# Reshaping a nanobody against CutA

The target is the divalent-cation tolerance protein CutA from the PVC group of bacteria: MGVERSDAASAPASDEALVVLVTAPDLAVADRLAADLVQRRIAACVNLVEGVTSVYRWEGQVQRAAEVLMVVKTVRARLRELEAFLGAEHPYEVPECVALAPAHVAGPYLGWLRDATRP

The starting binder is a nanobody: QVQLVETGGGLVQPGGSLRLSCTASGFTFSSYYMNWVRQAPGKGLEWLSGIFRRTGYGYYADSVKGRFTISRDNAKNTLYLQMNSLQPDDTAVYFCARLRRQPRRAILDYWGQGTQVTVSS

The site includes a helix carrying target A28, V29, R32 and D36, and another ending at G87, A88 and E89. The latter runs into a loop, H90 to E96, while W58 and E67 sit on strands. The nanobody lays CDR2 against the helices, CDR1 where helix meets loop, and CDR3 along the loop and strands.

Numbering is sequential along each chain, not by an antibody scheme. Each design is made from, and compared with, the best so far, called the incumbent. All structures and binding effects here are predictions, not experimental results.

## Y59S + A106L

What happens with a smaller side chain in CDR2 and a larger one in CDR3? Y59S + A106L is predicted to bind more weakly. In the starting design, Y59 rests against target A28, V29 and R32, and A106 touches target P91. The variant cannot be placed reliably. Serine may cover too little of the helix, or leucine may crowd the proline.

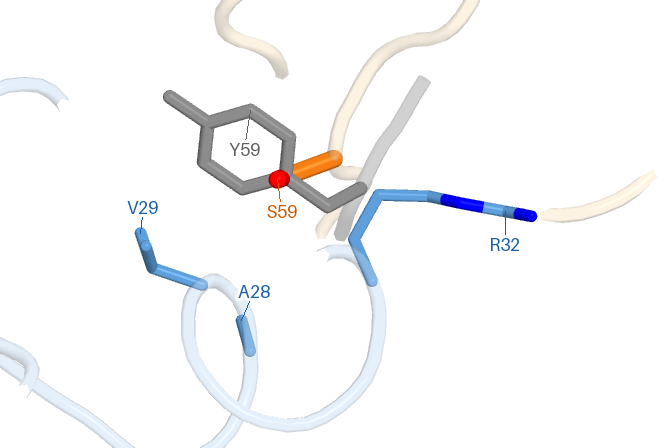
Y59S beside target A28, V29 and R32, with the old side chain gray, the new one orange and target residues blue. These views use one predicted model apiece and draw its polar contacts as dashes; the text goes by what most predictions agree on, which may be fewer bonds.

## R105I

Can isoleucine stand in for this CDR3 arginine? R105I is expected to hurt. R105 lies against target W58, and the replacement yields no dependable pose. Arginine's long chain and flat, charged tip often suit a tryptophan ring, and a short, branched hydrocarbon may be a poor imitation.

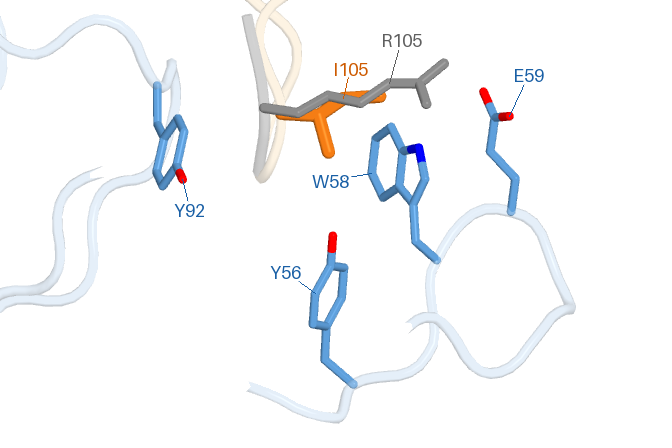
R105I with target Y56, W58, E59 and Y92.

## R105S

How does a small polar residue fare there? With R105S, computed binding goes down too, and the binder's placement is again uncertain. Since neither replacement matches arginine, its reach or charge probably matters beside target W58. The starting design remains the incumbent.

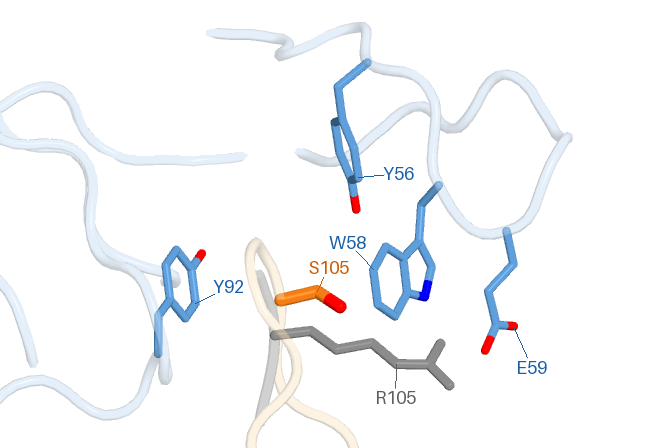
R105S with target Y56, W58, E59 and Y92.

## Y57S

What does serine do in place of this CDR2 tyrosine? Y57S is predicted to bind more tightly and becomes the incumbent. Y57 leans on target R32 and D36. Serine keeps the R32 contact and hydrogen-bonds to D36, suggesting that a hydroxyl held close to the backbone is better positioned for that carboxylate.

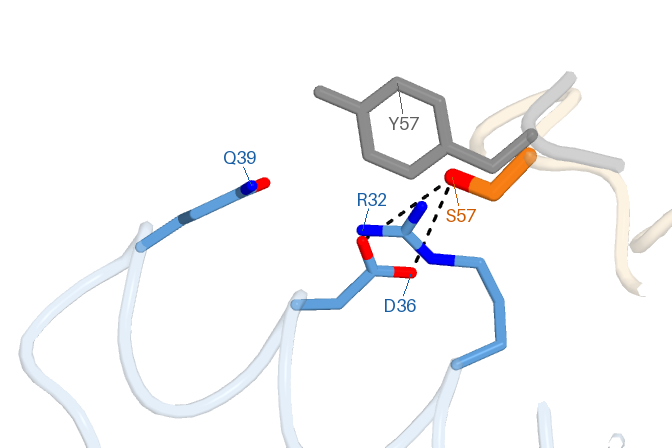
Y57S near target R32, D36 and Q39.

## Y33V + R101I

What if CDR1 and CDR3 each receive a branched hydrophobic residue? Y33V + R101I is predicted to be very harmful. In the incumbent, Y33 hydrogen-bonds to the target backbone at A88, E89 and H90, and R101 does so at G87, H90 and Y92. Neither new side chain can make such bonds, a plausible cause, though no trustworthy pose emerges and the two effects cannot be separated.

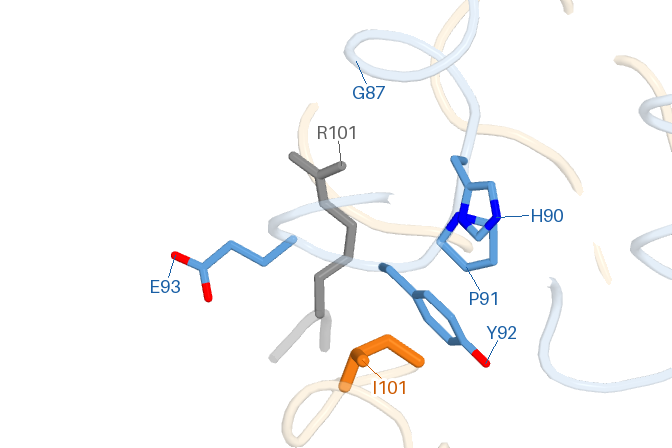
R101I with target G87 and H90 through E93.

## R54Y

Does swapping arginine for tyrosine matter at this CDR2 position? R54Y is expected to help, and it is carried forward. Both residues sit against target A88 and E89 and bond to E89 through their own backbone. The ring may fit the helix end more snugly, but the unchanged contacts do not explain the gain.

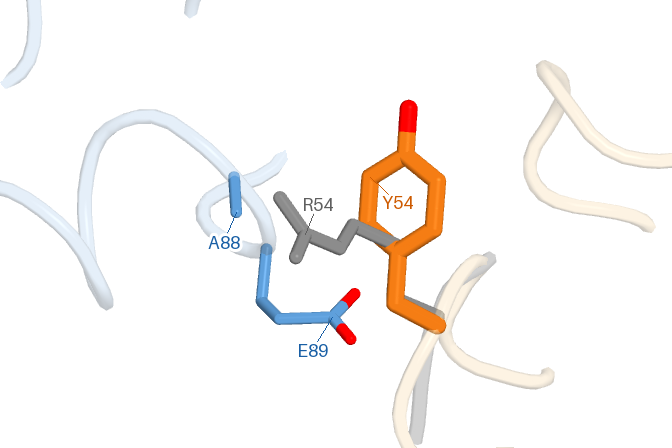
R54Y beside target A88 and E89.

## Y33H + P103G

How do histidine in CDR1 and glycine in CDR3 combine? Computed binding goes up with Y33H + P103G, making it the incumbent. H33 retains the bond to the backbone of target E89 and contact with E89 and P91, but gives up tyrosine's bonds to A88 and H90.

G103 loses proline's contact with target W58, keeps the backbone pairing with V94, and takes over the pairing with E93 from binder Q102. Elsewhere, binder T55 reaches target F85, binder L99 meets target P91, and binder R104 bonds to target T23. Glycine's flexibility may let CDR3 resettle, but the credit belongs to the pair.

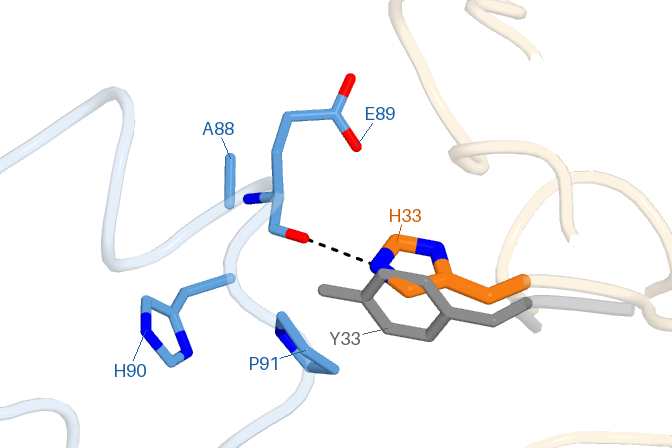
Y33H with target A88, E89, H90 and P91.

## R53K + T55S

Are close chemical relatives interchangeable in CDR2? R53K + T55S is predicted to bind more weakly, so the incumbent stays. R53 donates a hydrogen bond to the backbone of target A88 and bonds to E89 through its own backbone, whereas lysine only grazes both. S55 keeps its backbone bond to target E89 but loses threonine's side-chain bond and its packing with F85 and E89. Either set of losses could be responsible.

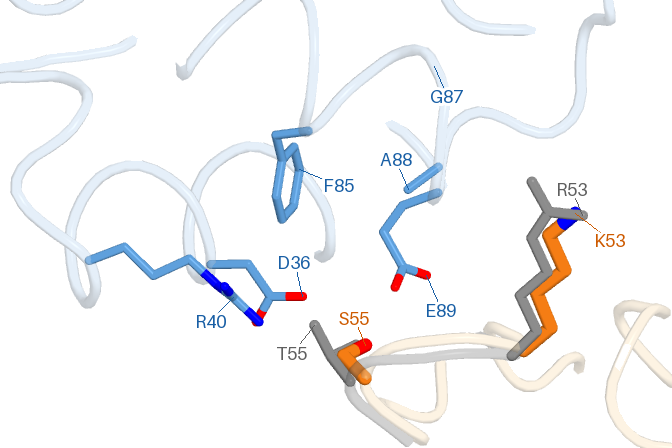
R53K and T55S among target D36, R40, F85, G87, A88 and E89.

## R101K + G103P

What about lysine in CDR3, together with a return to proline? R101K + G103P leaves computed binding about the same and is not adopted. K101 reproduces arginine's bonds to the backbone of target G87 and H90 and its packing along P91 to E93. Helix ends expose carbonyl oxygens, which plausibly welcome either long, positive donor.

P103 regains target W58, and the backbone pairing with target E93 returns to binder Q102. Meanwhile, binder H33 loses target P91, and binder R104 loses target T23 and E96, so gains and losses may cancel.

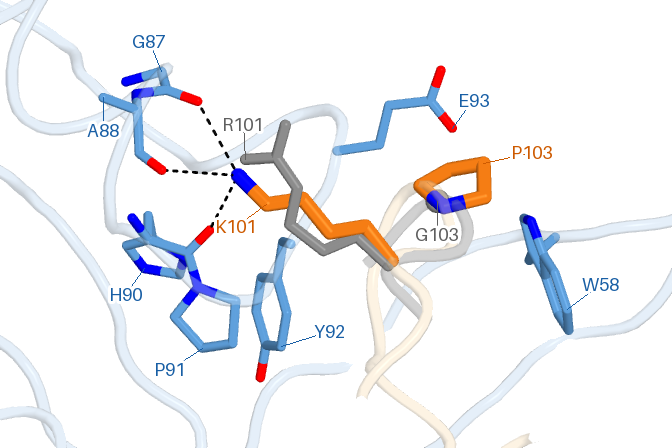
R101K and G103P with target W58, G87, A88 and H90 through E93.

## H33I + Q102Y

What follows from isoleucine in CDR1 and tyrosine in CDR3? H33I + Q102Y is predicted to be helpful, and both changes join the incumbent. I33 drops histidine's interactions with target E89 and simply rests on P91. Where Q102 only brushes target E59 and E93, Y102 lies against E59 and hydrogen-bonds to it.

Binder R53 also gains a bond to the backbone of target G87, while binder T55 leaves target F85. Either change could drive the gain, but a hydrogen bond from binder position 33 appears dispensable.

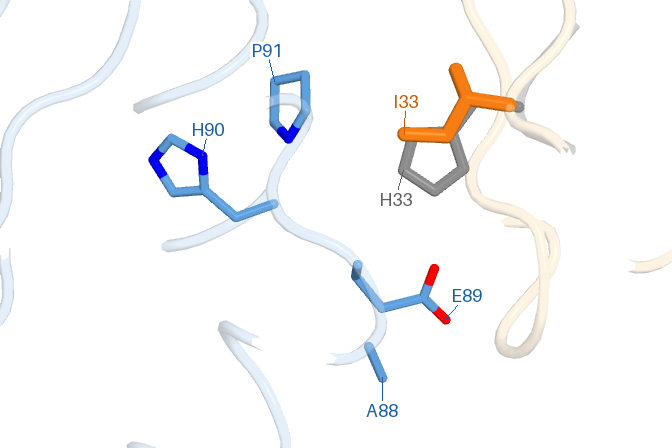
H33I with target A88, E89, H90 and P91.

## R101W

Can a large aromatic take this CDR3 arginine's place? With R101W, computed binding goes down sharply. Tryptophan contacts target P25, P91 and Y92, but arginine's bonds to the G87 and H90 backbone disappear. Binder L99 also loses target P91, and binder Y102 loses its bond to target E59. This single change suggests that hydrophobic surface cannot replace a flexible, positive donor at the helix end.

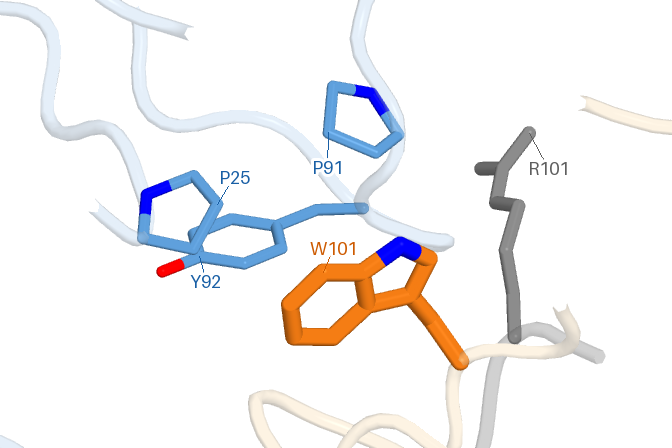
R101W near target P25, P91 and Y92, with the old binder laid onto the new pose.

## I33L + G103P

How does proline at 103 fare alongside leucine in CDR1? I33L + G103P is predicted to bind more tightly and takes over as incumbent. Binder L33 touches target P91, as isoleucine does. P103 keeps the backbone bond with target V94 and adds packing against it, while binder Y102 leaves target E59 and inherits the backbone pairing with E93.

Proline may steady the loop, or leucine may fit better. Because paired changes both toward and away from proline have come out ahead, its own contribution remains unclear.

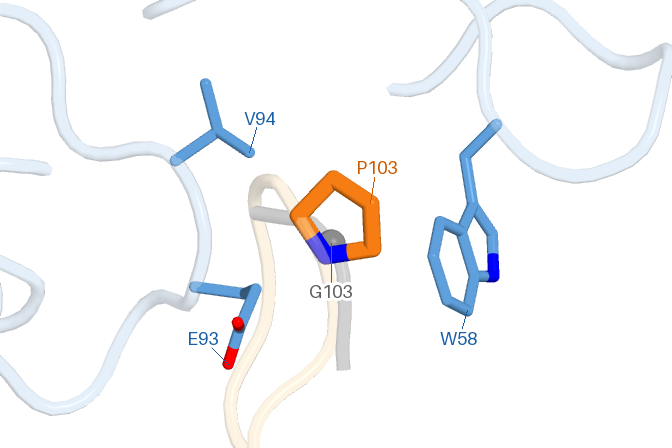
G103P beside target W58, E93 and V94.

## Y59L + R104M

What if leucine and methionine replace a CDR2 tyrosine and a CDR3 arginine? Y59L + R104M is expected to hurt badly. L59 still touches target A28, V29 and R32. R104 lies against target Y56 and Y92 and forms salt bridges with E67 and E96, whereas neutral methionine only contacts Y56 and W58. The lost charge pairing is a likely cause, although removing the ring at 59 may also contribute.

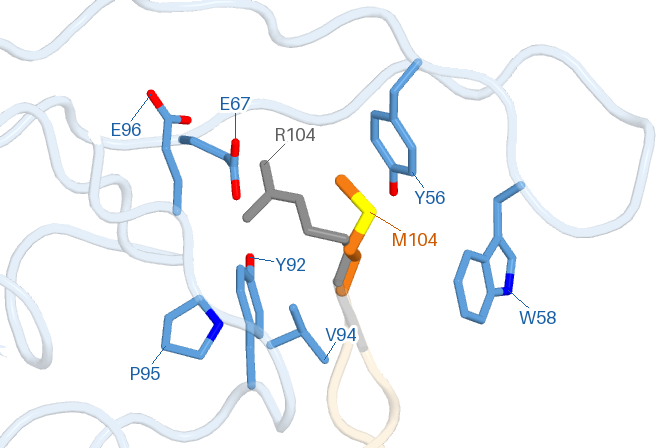
R104M among target Y56, W58, E67, Y92 and V94 through E96.

## G58Y

What does adding a side chain at this CDR2 glycine do? G58Y is predicted to bind far more weakly, with no credible pose. G58 makes only glancing contact with target R32, so lost contacts explain little. Tyrosine may not fit here, or the loop may need a backbone shape that glycine adopts more easily.

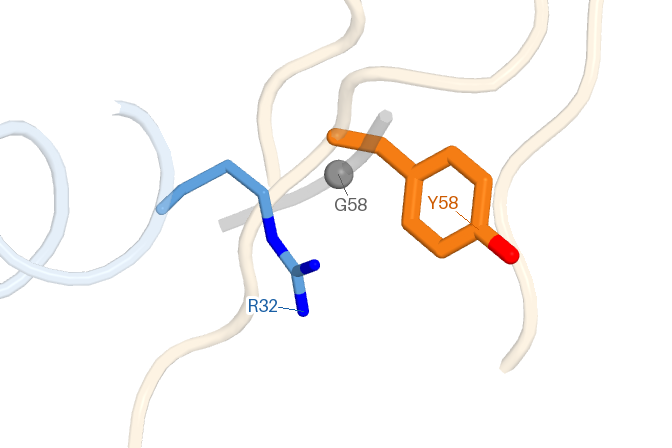
G58Y beside target R32.

## F52K + Y59M

Can flexible chains replace two CDR2 rings? Computed binding falls steeply with F52K + Y59M, and the complex cannot be modelled with confidence. In the incumbent, F52 nestles against target R32, L33 and E89, while Y59 covers target A28, V29 and R32. Lysine would bring positive charge near R32, and both changes remove flat packing surfaces. Either effect might be costly.

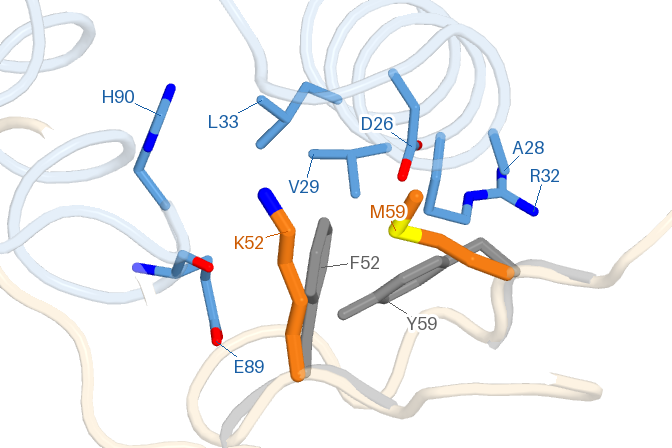
F52K and Y59M laid onto the earlier design's pose, near target residues including A28, V29, R32, L33 and E89.

## R101L + R104W

How does CDR3 respond when two arginines become hydrophobic? R101L + R104W is predicted to be strongly harmful. There is no reliable structure to inspect, but leucine cannot supply R101's bonds to the backbone of target G87, H90 and Y92. Nor can tryptophan supply R104's salt bridges to target E67 and E96. This fits a preference for positive donors, without isolating either position.

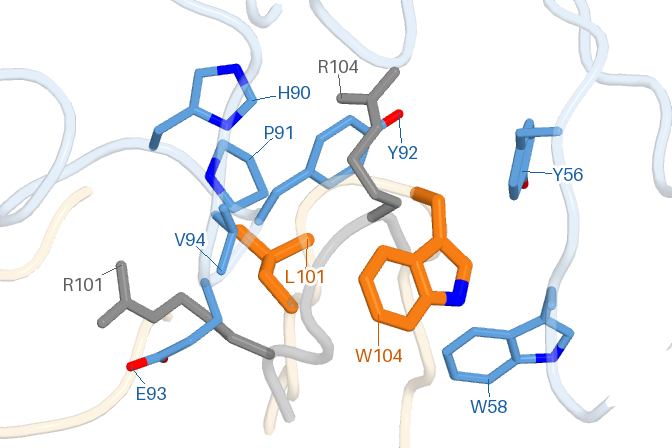
R101L and R104W laid onto the earlier design's pose, with target Y56, W58 and H90 through V94.

## Y102D

What does an acidic residue do at this CDR3 position? Y102D is predicted to bind much more weakly, even though its backbone pairing with target E93 survives. Binder R53 and R101 both lose their bonds to target G87, and new contacts, including binder R53 with target H90, apparently do not compensate. Repulsion from target E93 and E59 may be shifting the interface.

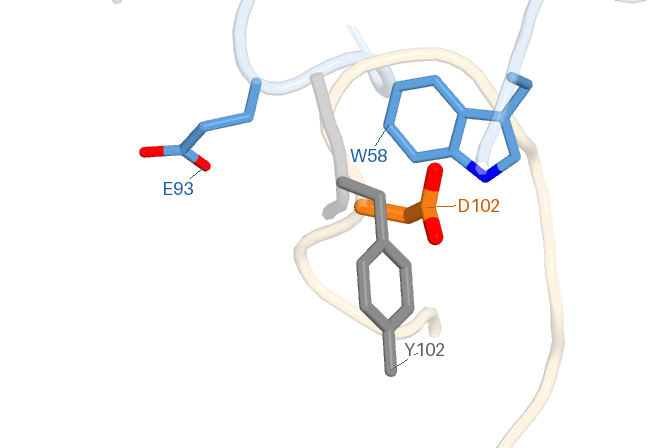
Y102D with target W58 and E93.

## Y54R + S57Y

What if two CDR2 positions return to their starting residues? With Y54R + S57Y, computed binding goes down a long way, and the incumbent stands. R54 keeps its backbone bond to target E89 but lacks tyrosine's packing against A88 and E89. Y57 touches target R32 and D36 without serine's hydrogen bond. The result agrees with the earlier single changes at both positions.

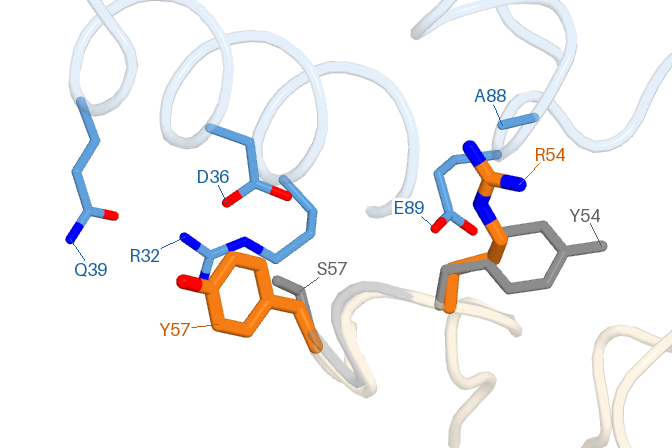
Y54R and S57Y with target R32, D36, Q39, A88 and E89.

## The design with Y33L + R54Y + Y57S + Q102Y

The best design overall is the one reached through I33L + G103P, and it is predicted to bind far more tightly than the start. Its modelled interface is confident, and position 103 ends as it begins, with proline.

Its sequence is: QVQLVETGGGLVQPGGSLRLSCTASGFTFSSYLMNWVRQAPGKGLEWLSGIFRYTGSGYYADSVKGRFTISRDNAKNTLYLQMNSLQPDDTAVYFCARLRRYPRRAILDYWGQGTQVTVSS

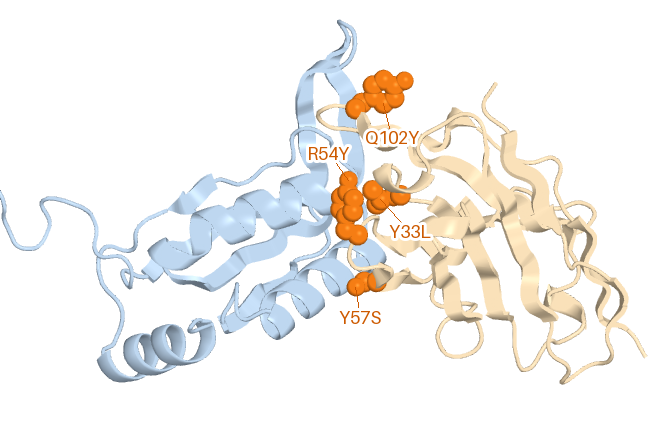
The whole final complex, with the target pale blue, the binder pale orange and side chains that differ from the start as orange spheres.

## What CutA wants from a binder

The predictions favor long, positive side chains in CDR3. Binder R101 donates hydrogen bonds to the target backbone where helix becomes loop, and lysine looks tolerable there in one paired change. Binder R104 pairs with target E67 and E96, and binder R105 lies against target W58. Positions 102 and 103 hold target E93 and V94 through backbone bonds, with tyrosine and proline in the favored combination.

Against the helices, the favored CDR2 has aromatic rings at 52, 54 and 59, arginine at 53 to reach the target backbone, and a small serine at 57 to bond with target D36. In CDR1, a medium-sized hydrophobic residue at 33 appears sufficient against target P91.

The predictions argue against hydrophobic replacements for those CDR3 arginines, serine at 105, aspartate at 102 and a bulky residue at binder G58. Removing the rings at 52 and 59, or substituting R53 and T55, also looks unfavorable, though that evidence comes only from paired changes.